# Side-chain changes in a minibinder against holin

The site on holin posed a problem of covering a long, largely nonpolar helical surface while accommodating the polar and charged groups scattered along it. Burying hydrocarbon is generally favorable, but burying a charge without a partner is costly.

Target sequence: MKKKLKHFFLETKTGKWIMKSLAVLNTLEGVIHLVVAGVGAWGLIDIQAYDIRAWTPVVENFIFGIFSILTGYALGSTGHHHG

Starting binder, two helices in 77 residues: EEEEEEGEGVRLFRRLNPFARRLSLVSLPFLRVQKAIYKEILEEMEEDEDEDEEEKEKVKFTVRLLEAHISFKKAVL

In silico complex, binder last:
């Protein structure tokens, strides 16, 4: 059973499409989080709000965005065959 | 009374952040599944010494990245 997972996800067309779809979803979530973080940072700087409670959700979105984009990139490159 | 204290950026952020937070909560189960899949794949690759070392290193990196990603979401939530 265990060896079927590697074969299914990396070698079958269905498994490759599933992994590519996961990569796209992670990347899209990351972009959304970065956009939200950028909007929040811009707005807080504009009104000169530097309170730690105001900035916490901005930083959370930024870090979530970075992790999600990196995860999407990693998923996309591990399942890809040369060509 | 301060008419522009909030600003347009802060108002937009208040609309967007709940949506983004919902995505973060939903994606934690997906990350755990993705990590489990990649950990199984890595174990199969380590049992097979004929695997391309470059591919094996990419899978190792992916597992580490997923672990860090999950840990961060757990710490924040």

All structures and binding effects described here were computed, not measured. Each mutant was built on and compared with the parent, the best design up to that point. Holin residues are labelled as the target's; all others belong to the binder.

## 1. E8P, E55Q

For the E8P/E55Q mutant, predicted affinity rose sharply. In helix 2, E55 had only grazed target T78 and H80, whereas Q55, whose amide can donate hydrogen bonds, made one to the backbone of target T78. Position 8 had no steady contact before or after, but neither mutation was tested alone. Both were carried forward.

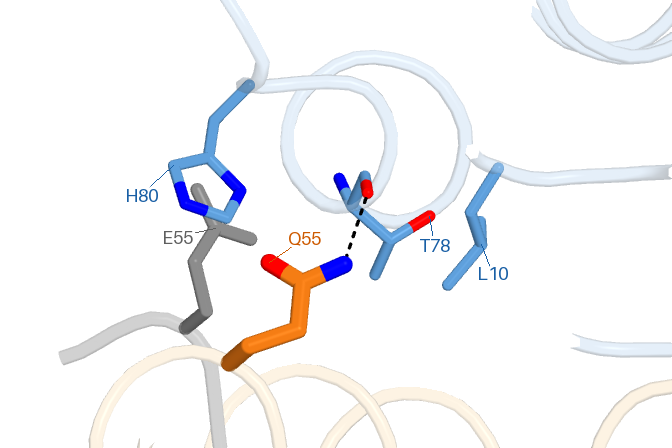
E55Q, with the old side chain gray, the new one orange, and target L10, T78 and H80 blue. Each close-up shows one of several predicted models, with close polar atoms joined by dashes; some don't hold up in repeat predictions, and the text doesn't count them.

## 2. E40Q, E49G, L65V

Modelled affinity improved after E40Q, E49G and L65V. The smaller V65 kept target L70 and T71 but gave up target F67. Q40 still lay against target L5, and loop position 49 stayed out of contact. D48 gained a salt bridge to target K6, which may have helped. This mutant became the parent.

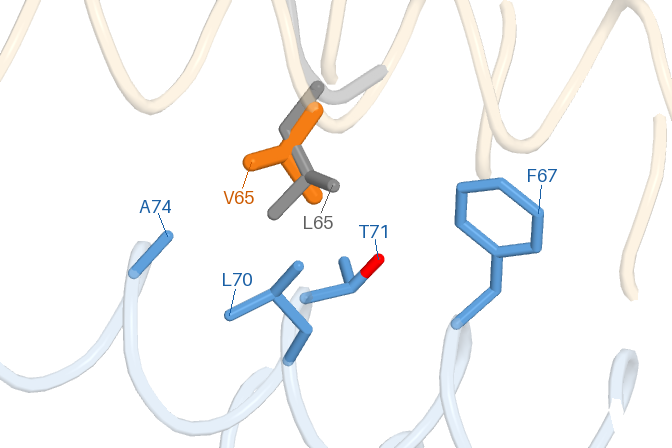
L65V with target F67, L70, T71 and A74.

## 3. V26Y, S27Q, M45E

Engineered into the parent, V26Y, S27Q and M45E greatly loosened predicted binding. Q27 kept serine's hydrogen bond to target E29 and added others to target N26 and S68, but S24 and Q34 lost theirs to target H33 and N26, respectively. The longer side chain may have disturbed a polar network. Y26 found no partner, and E45 still touched target K6.

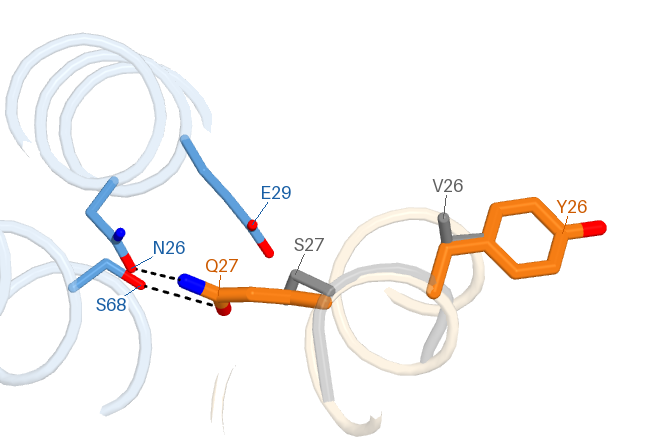
S27Q and V26Y with target N26, E29 and S68.

## 4. F13I, K58R, F61K

Carrying F13I, K58R and F61K, the binder was predicted to bind far less readily. I13 touched the same four residues as F13, and position 58 remained marginal. K61 lost the ring's contacts with target L70 and A74. Uncovering that nonpolar patch was a plausible cause, although isoleucine may also have fitted less well.

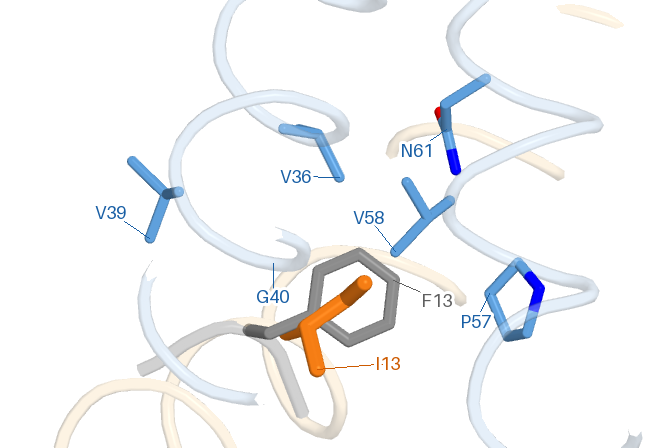
F13I with target V36, G40, P57 and V58.

## 5. D50E, A68E

The computed affinity of the D50E/A68E mutant seemed about the same as the parent's. E50 preserved the salt bridge to target K6, consistent with its unchanged charge, and E68 rested on target F67 as alanine had. Neither mutation was kept.

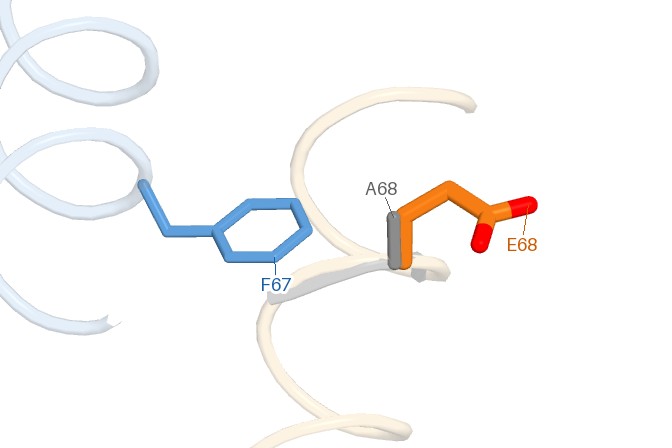
A68E with target F67.

## 6. S24A, Y38M, K73A

With S24A, Y38M and K73A, predicted binding improved. A24 exchanged hydrogen bonds to target E29 and H33 for contact with target F64. Flexible M38 covered target M19, L75 and T78 as tyrosine had, without its hydrogen bond. A73 stayed on target F64 but lost a salt bridge to target E29. Together, these nonpolar side chains apparently made up for the lost polar bonds, and the mutant became the parent.

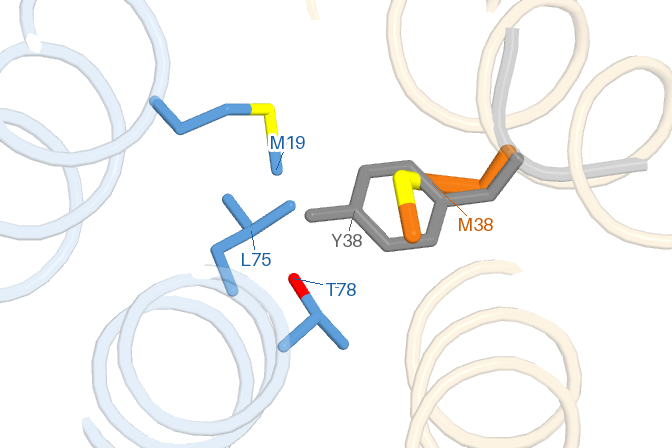
Y38M with target M19, L75 and T78.

## 7. Q55E, A73K

For the Q55E/A73K mutant, predicted affinity stayed about level, and the parent was retained. Both mutations were reversions. K73 recovered its salt bridge to target E29, while the hydrogen bond from position 55 moved from the backbone of target T78 to that of target G79. This cast doubt on glutamine as the sole source of the first mutant's gain.

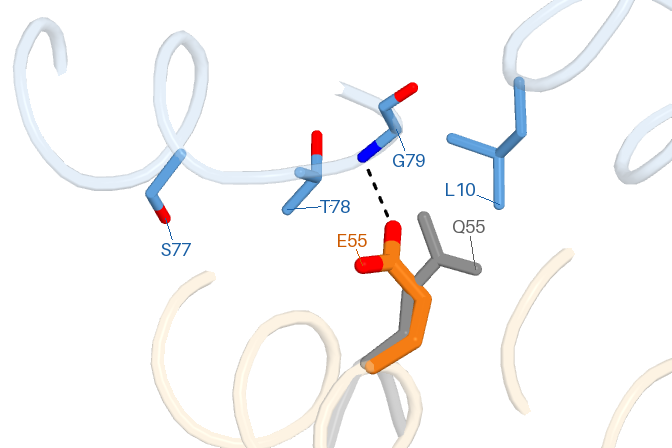
Q55E with target L10, S77, T78 and G79.

## 8. L23D, I41E, V63I

Computed affinity was greatly reduced after L23D, I41E and V63I. D23 lost target I32 and, despite a hydrogen bond to target H33, put a negative charge close to target E29. E41 left target L5 and K6 and formed backbone hydrogen bonds, with its charge beside the nonpolar target F9 and L10. Repulsion and charge burial were likely penalties. Position 63 stayed out of contact.

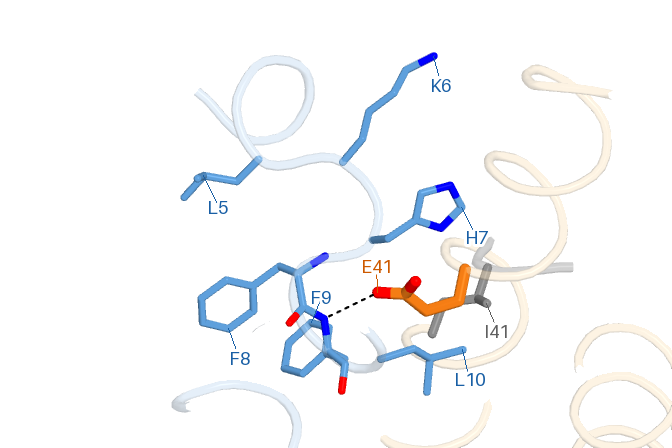
I41E with target residues L5 through L10.

## 9. F13K, Q55V

Introduced into the parent, F13K and Q55V severely loosened modelled binding. F13 had nestled among target V36, G40, P57 and V58, whereas K13 reached only the glycine, suggesting that a charged chain was a poor substitute in this nonpolar hollow. V55 also lost the hydrogen bond to target T78 and merely brushed target L10.

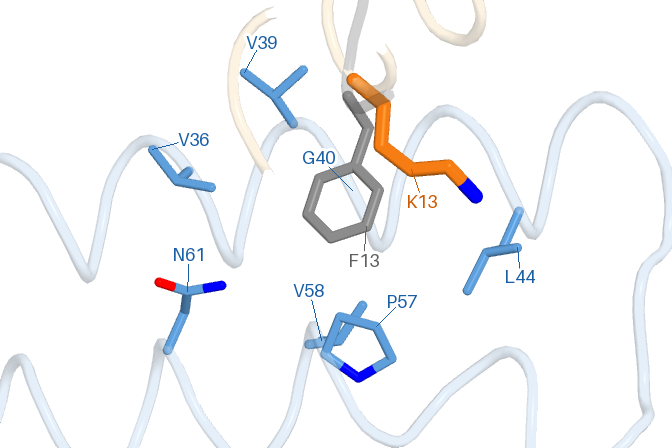
F13K with target V36, G40, P57 and V58.

## 10. G9S, N17Y, M38T

Bearing G9S, N17Y and M38T, the binder was expected to bind less readily. Y17 traded a hydrogen bond to target N61 for contact with target P57. The short T38 lost target M19 and T78 and scarcely reached target L75. These losses apparently outweighed gains that included S9 touching target W42 and hydrogen bonding to target D46.

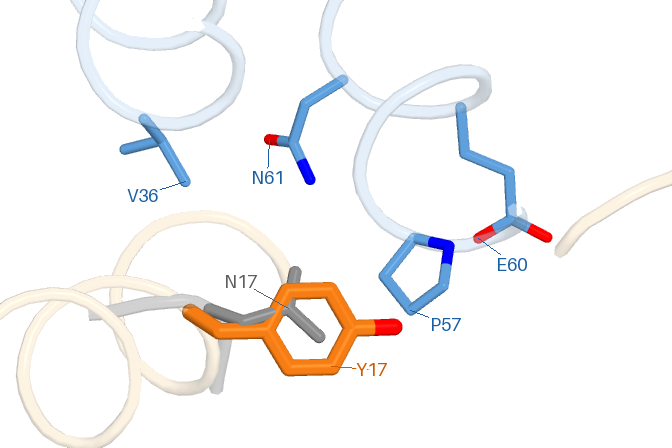
N17Y with target V36, P57, E60 and N61.

## 11. E5G, R14A, A68G

The E5G/R14A/A68G mutant appeared to match the parent in predicted affinity and was not adopted. E5 had only skimmed target I47, and R14 had no lasting partner, so there was little to lose. G68 nearly relinquished target F67, suggesting that this contact was minor.

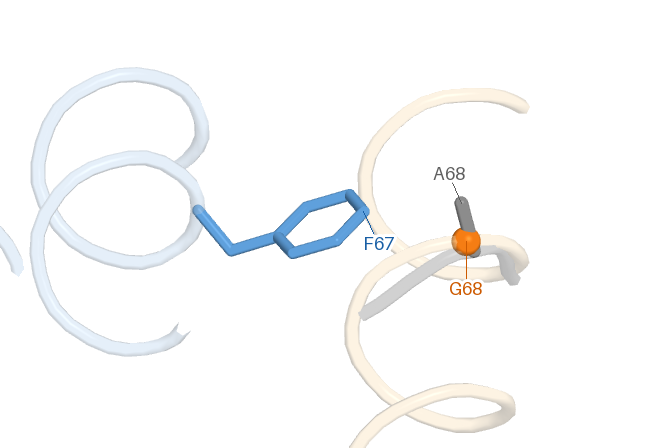
A68G with target F67.

## 12. E51A, A68G, K74E

With E51A, A68G and K74E, modelled binding held steady, and the parent stood. Glycine again made only faint contact with target F67. Positions 51 and 74 had no persistent contacts in either form, which probably explained why their charges could be removed or reversed.

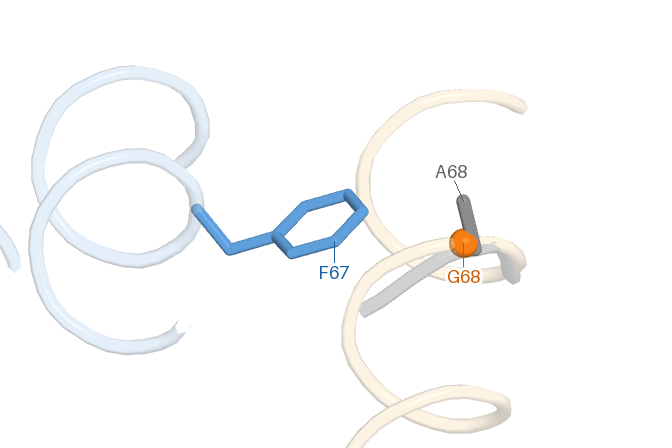
A68G beside target F67.

## 13. V59A, H69I

For the V59A/H69I mutant, computed affinity stayed roughly level. I69 lost histidine's hydrogen bond to target T71 but kept target F67 and S68 and added target F64. A59 largely withdrew from target T78, which gained hydrogen bonds from T62 and the K58 backbone. These changes may have offset each other, and the mutations were not kept.

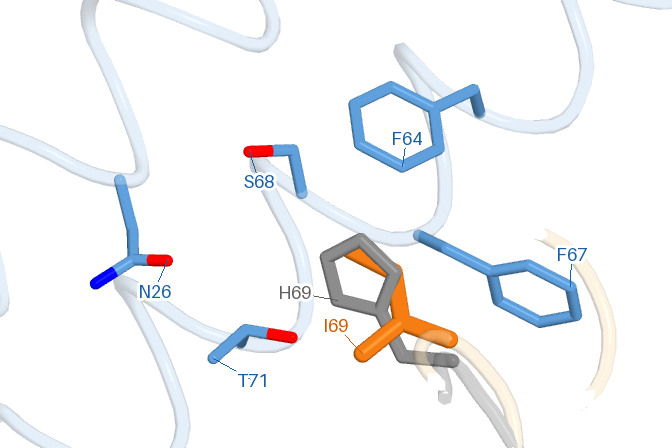
H69I with target F64, F67, S68 and T71.

## 14. K58M, A73G

Predicted affinity was essentially unchanged after K58M and A73G. M58 lost a hydrogen bond to target H80 but engaged target T78 through both side chain and backbone. G73 hardly reached target F64, and V76 lost it. The exchange seemed roughly even, and the parent remained.

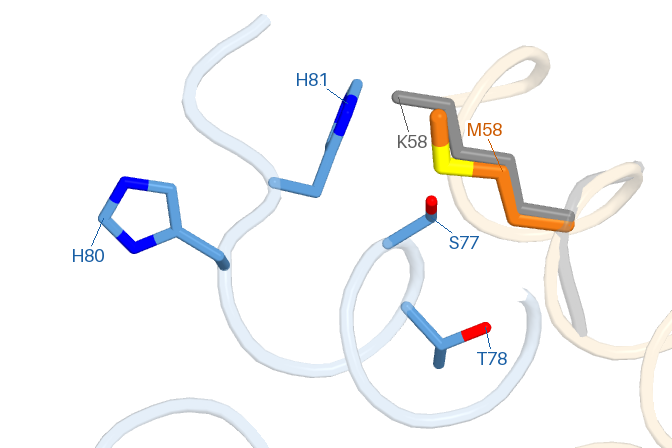
K58M with target S77, T78, H80 and H81.

## 15. Q34R, E44M, V59F

Built into the parent, Q34R, E44M and V59F loosened predicted binding considerably. E44 had hydrogen bonded to the backbone of target L5 and K6. Nonpolar M44 did not, which may have freed this end of the target. R34 preserved contacts with target L22 and N26, and F59 added target L10, although their bulk could also have been costly.

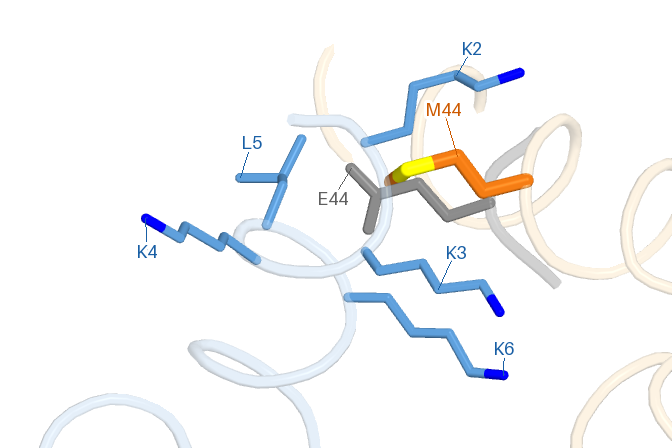
E44M with target residues K2 through K6.

## 16. E5G, E51A, S71A

Carrying E5G, E51A and S71A, the binder was predicted to bind much as before. Position 5 still only brushed target I47, and positions 51 and 71 stayed off the interface, consistent with minor roles. The parent was kept.

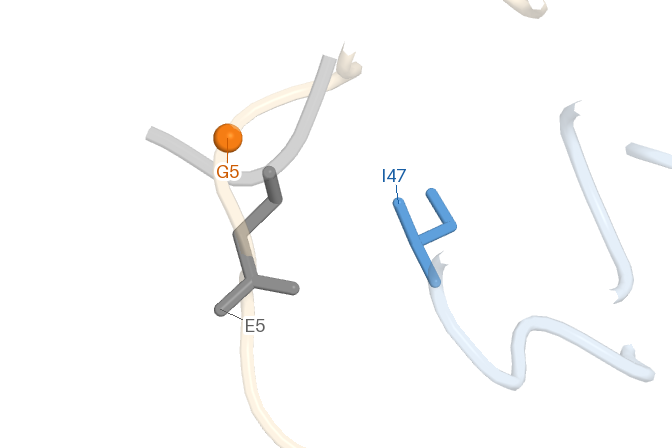
E5G with target I47.

## 17. R21P, V65I

The modelled affinity of the R21P/V65I mutant was far lower than the parent's. I65 retained target L70 and T71, but P21 lost the salt bridge to target E60. Proline lacks a backbone NH and may also have distorted helix 1, since nearby L16 and A20 both lost target V36.

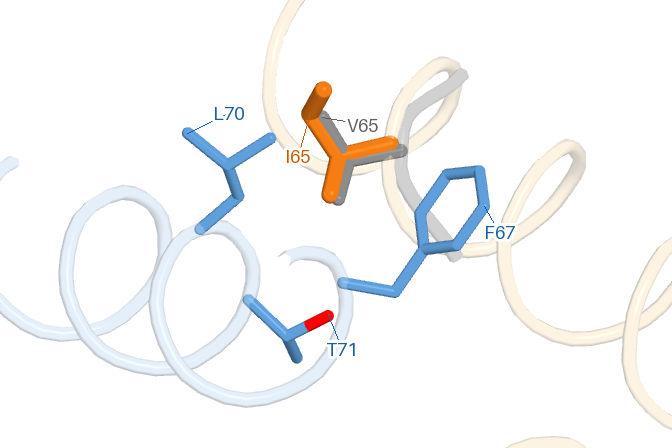
V65I with target F67, L70 and T71.

## Final design and preferences of the site

Mutant 6 was the best overall, with far better predicted binding than the starting binder. It carried E8P, S24A, Y38M, E40Q, E49G, E55Q, L65V and K73A.

Final sequence: EEEEEEGPGVRLFRRLNPFARRLALVSLPFLRVQKAIMKQILEEMEEDGDEDEEQKEKVKFTVRVLEAHISFAKAVL

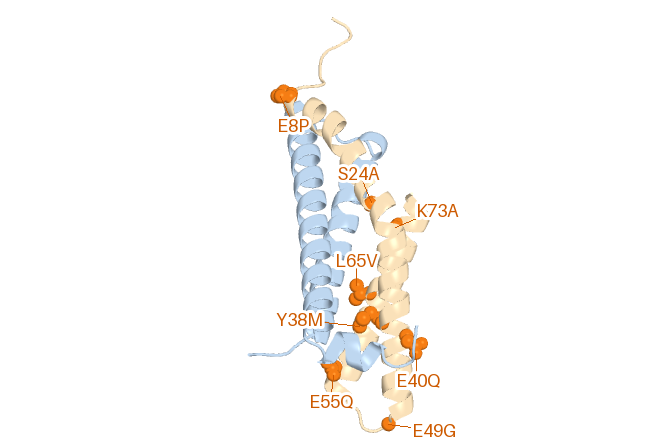
The final complex, with the target pale blue, the binder pale orange, and side chains that differ from the start as orange spheres.

Because mutations came in groups, the preferences at single positions were inferred. The predictions favored nonpolar side chains along both helices: F13 between target V36 and V58, L23 on target I32, M38 on target M19 and L75, I41 on target F9 and L10, and F61 and V65 around target L70. F72, never varied, covered target I63, F64 and F67. They also favored polar groups with specific partners: N17 with target N61, R21 with target E60, and E44 with the backbone of target L5 and K6. Positions 5, 51, 68 and 73 tolerated change.

The predictions disfavored charges on the nonpolar patches, an acid beside target E29, a short polar residue at position 38, and proline in the middle of helix 1. They generally favored preserving nonpolar coverage over adding hydrogen bonds at its expense.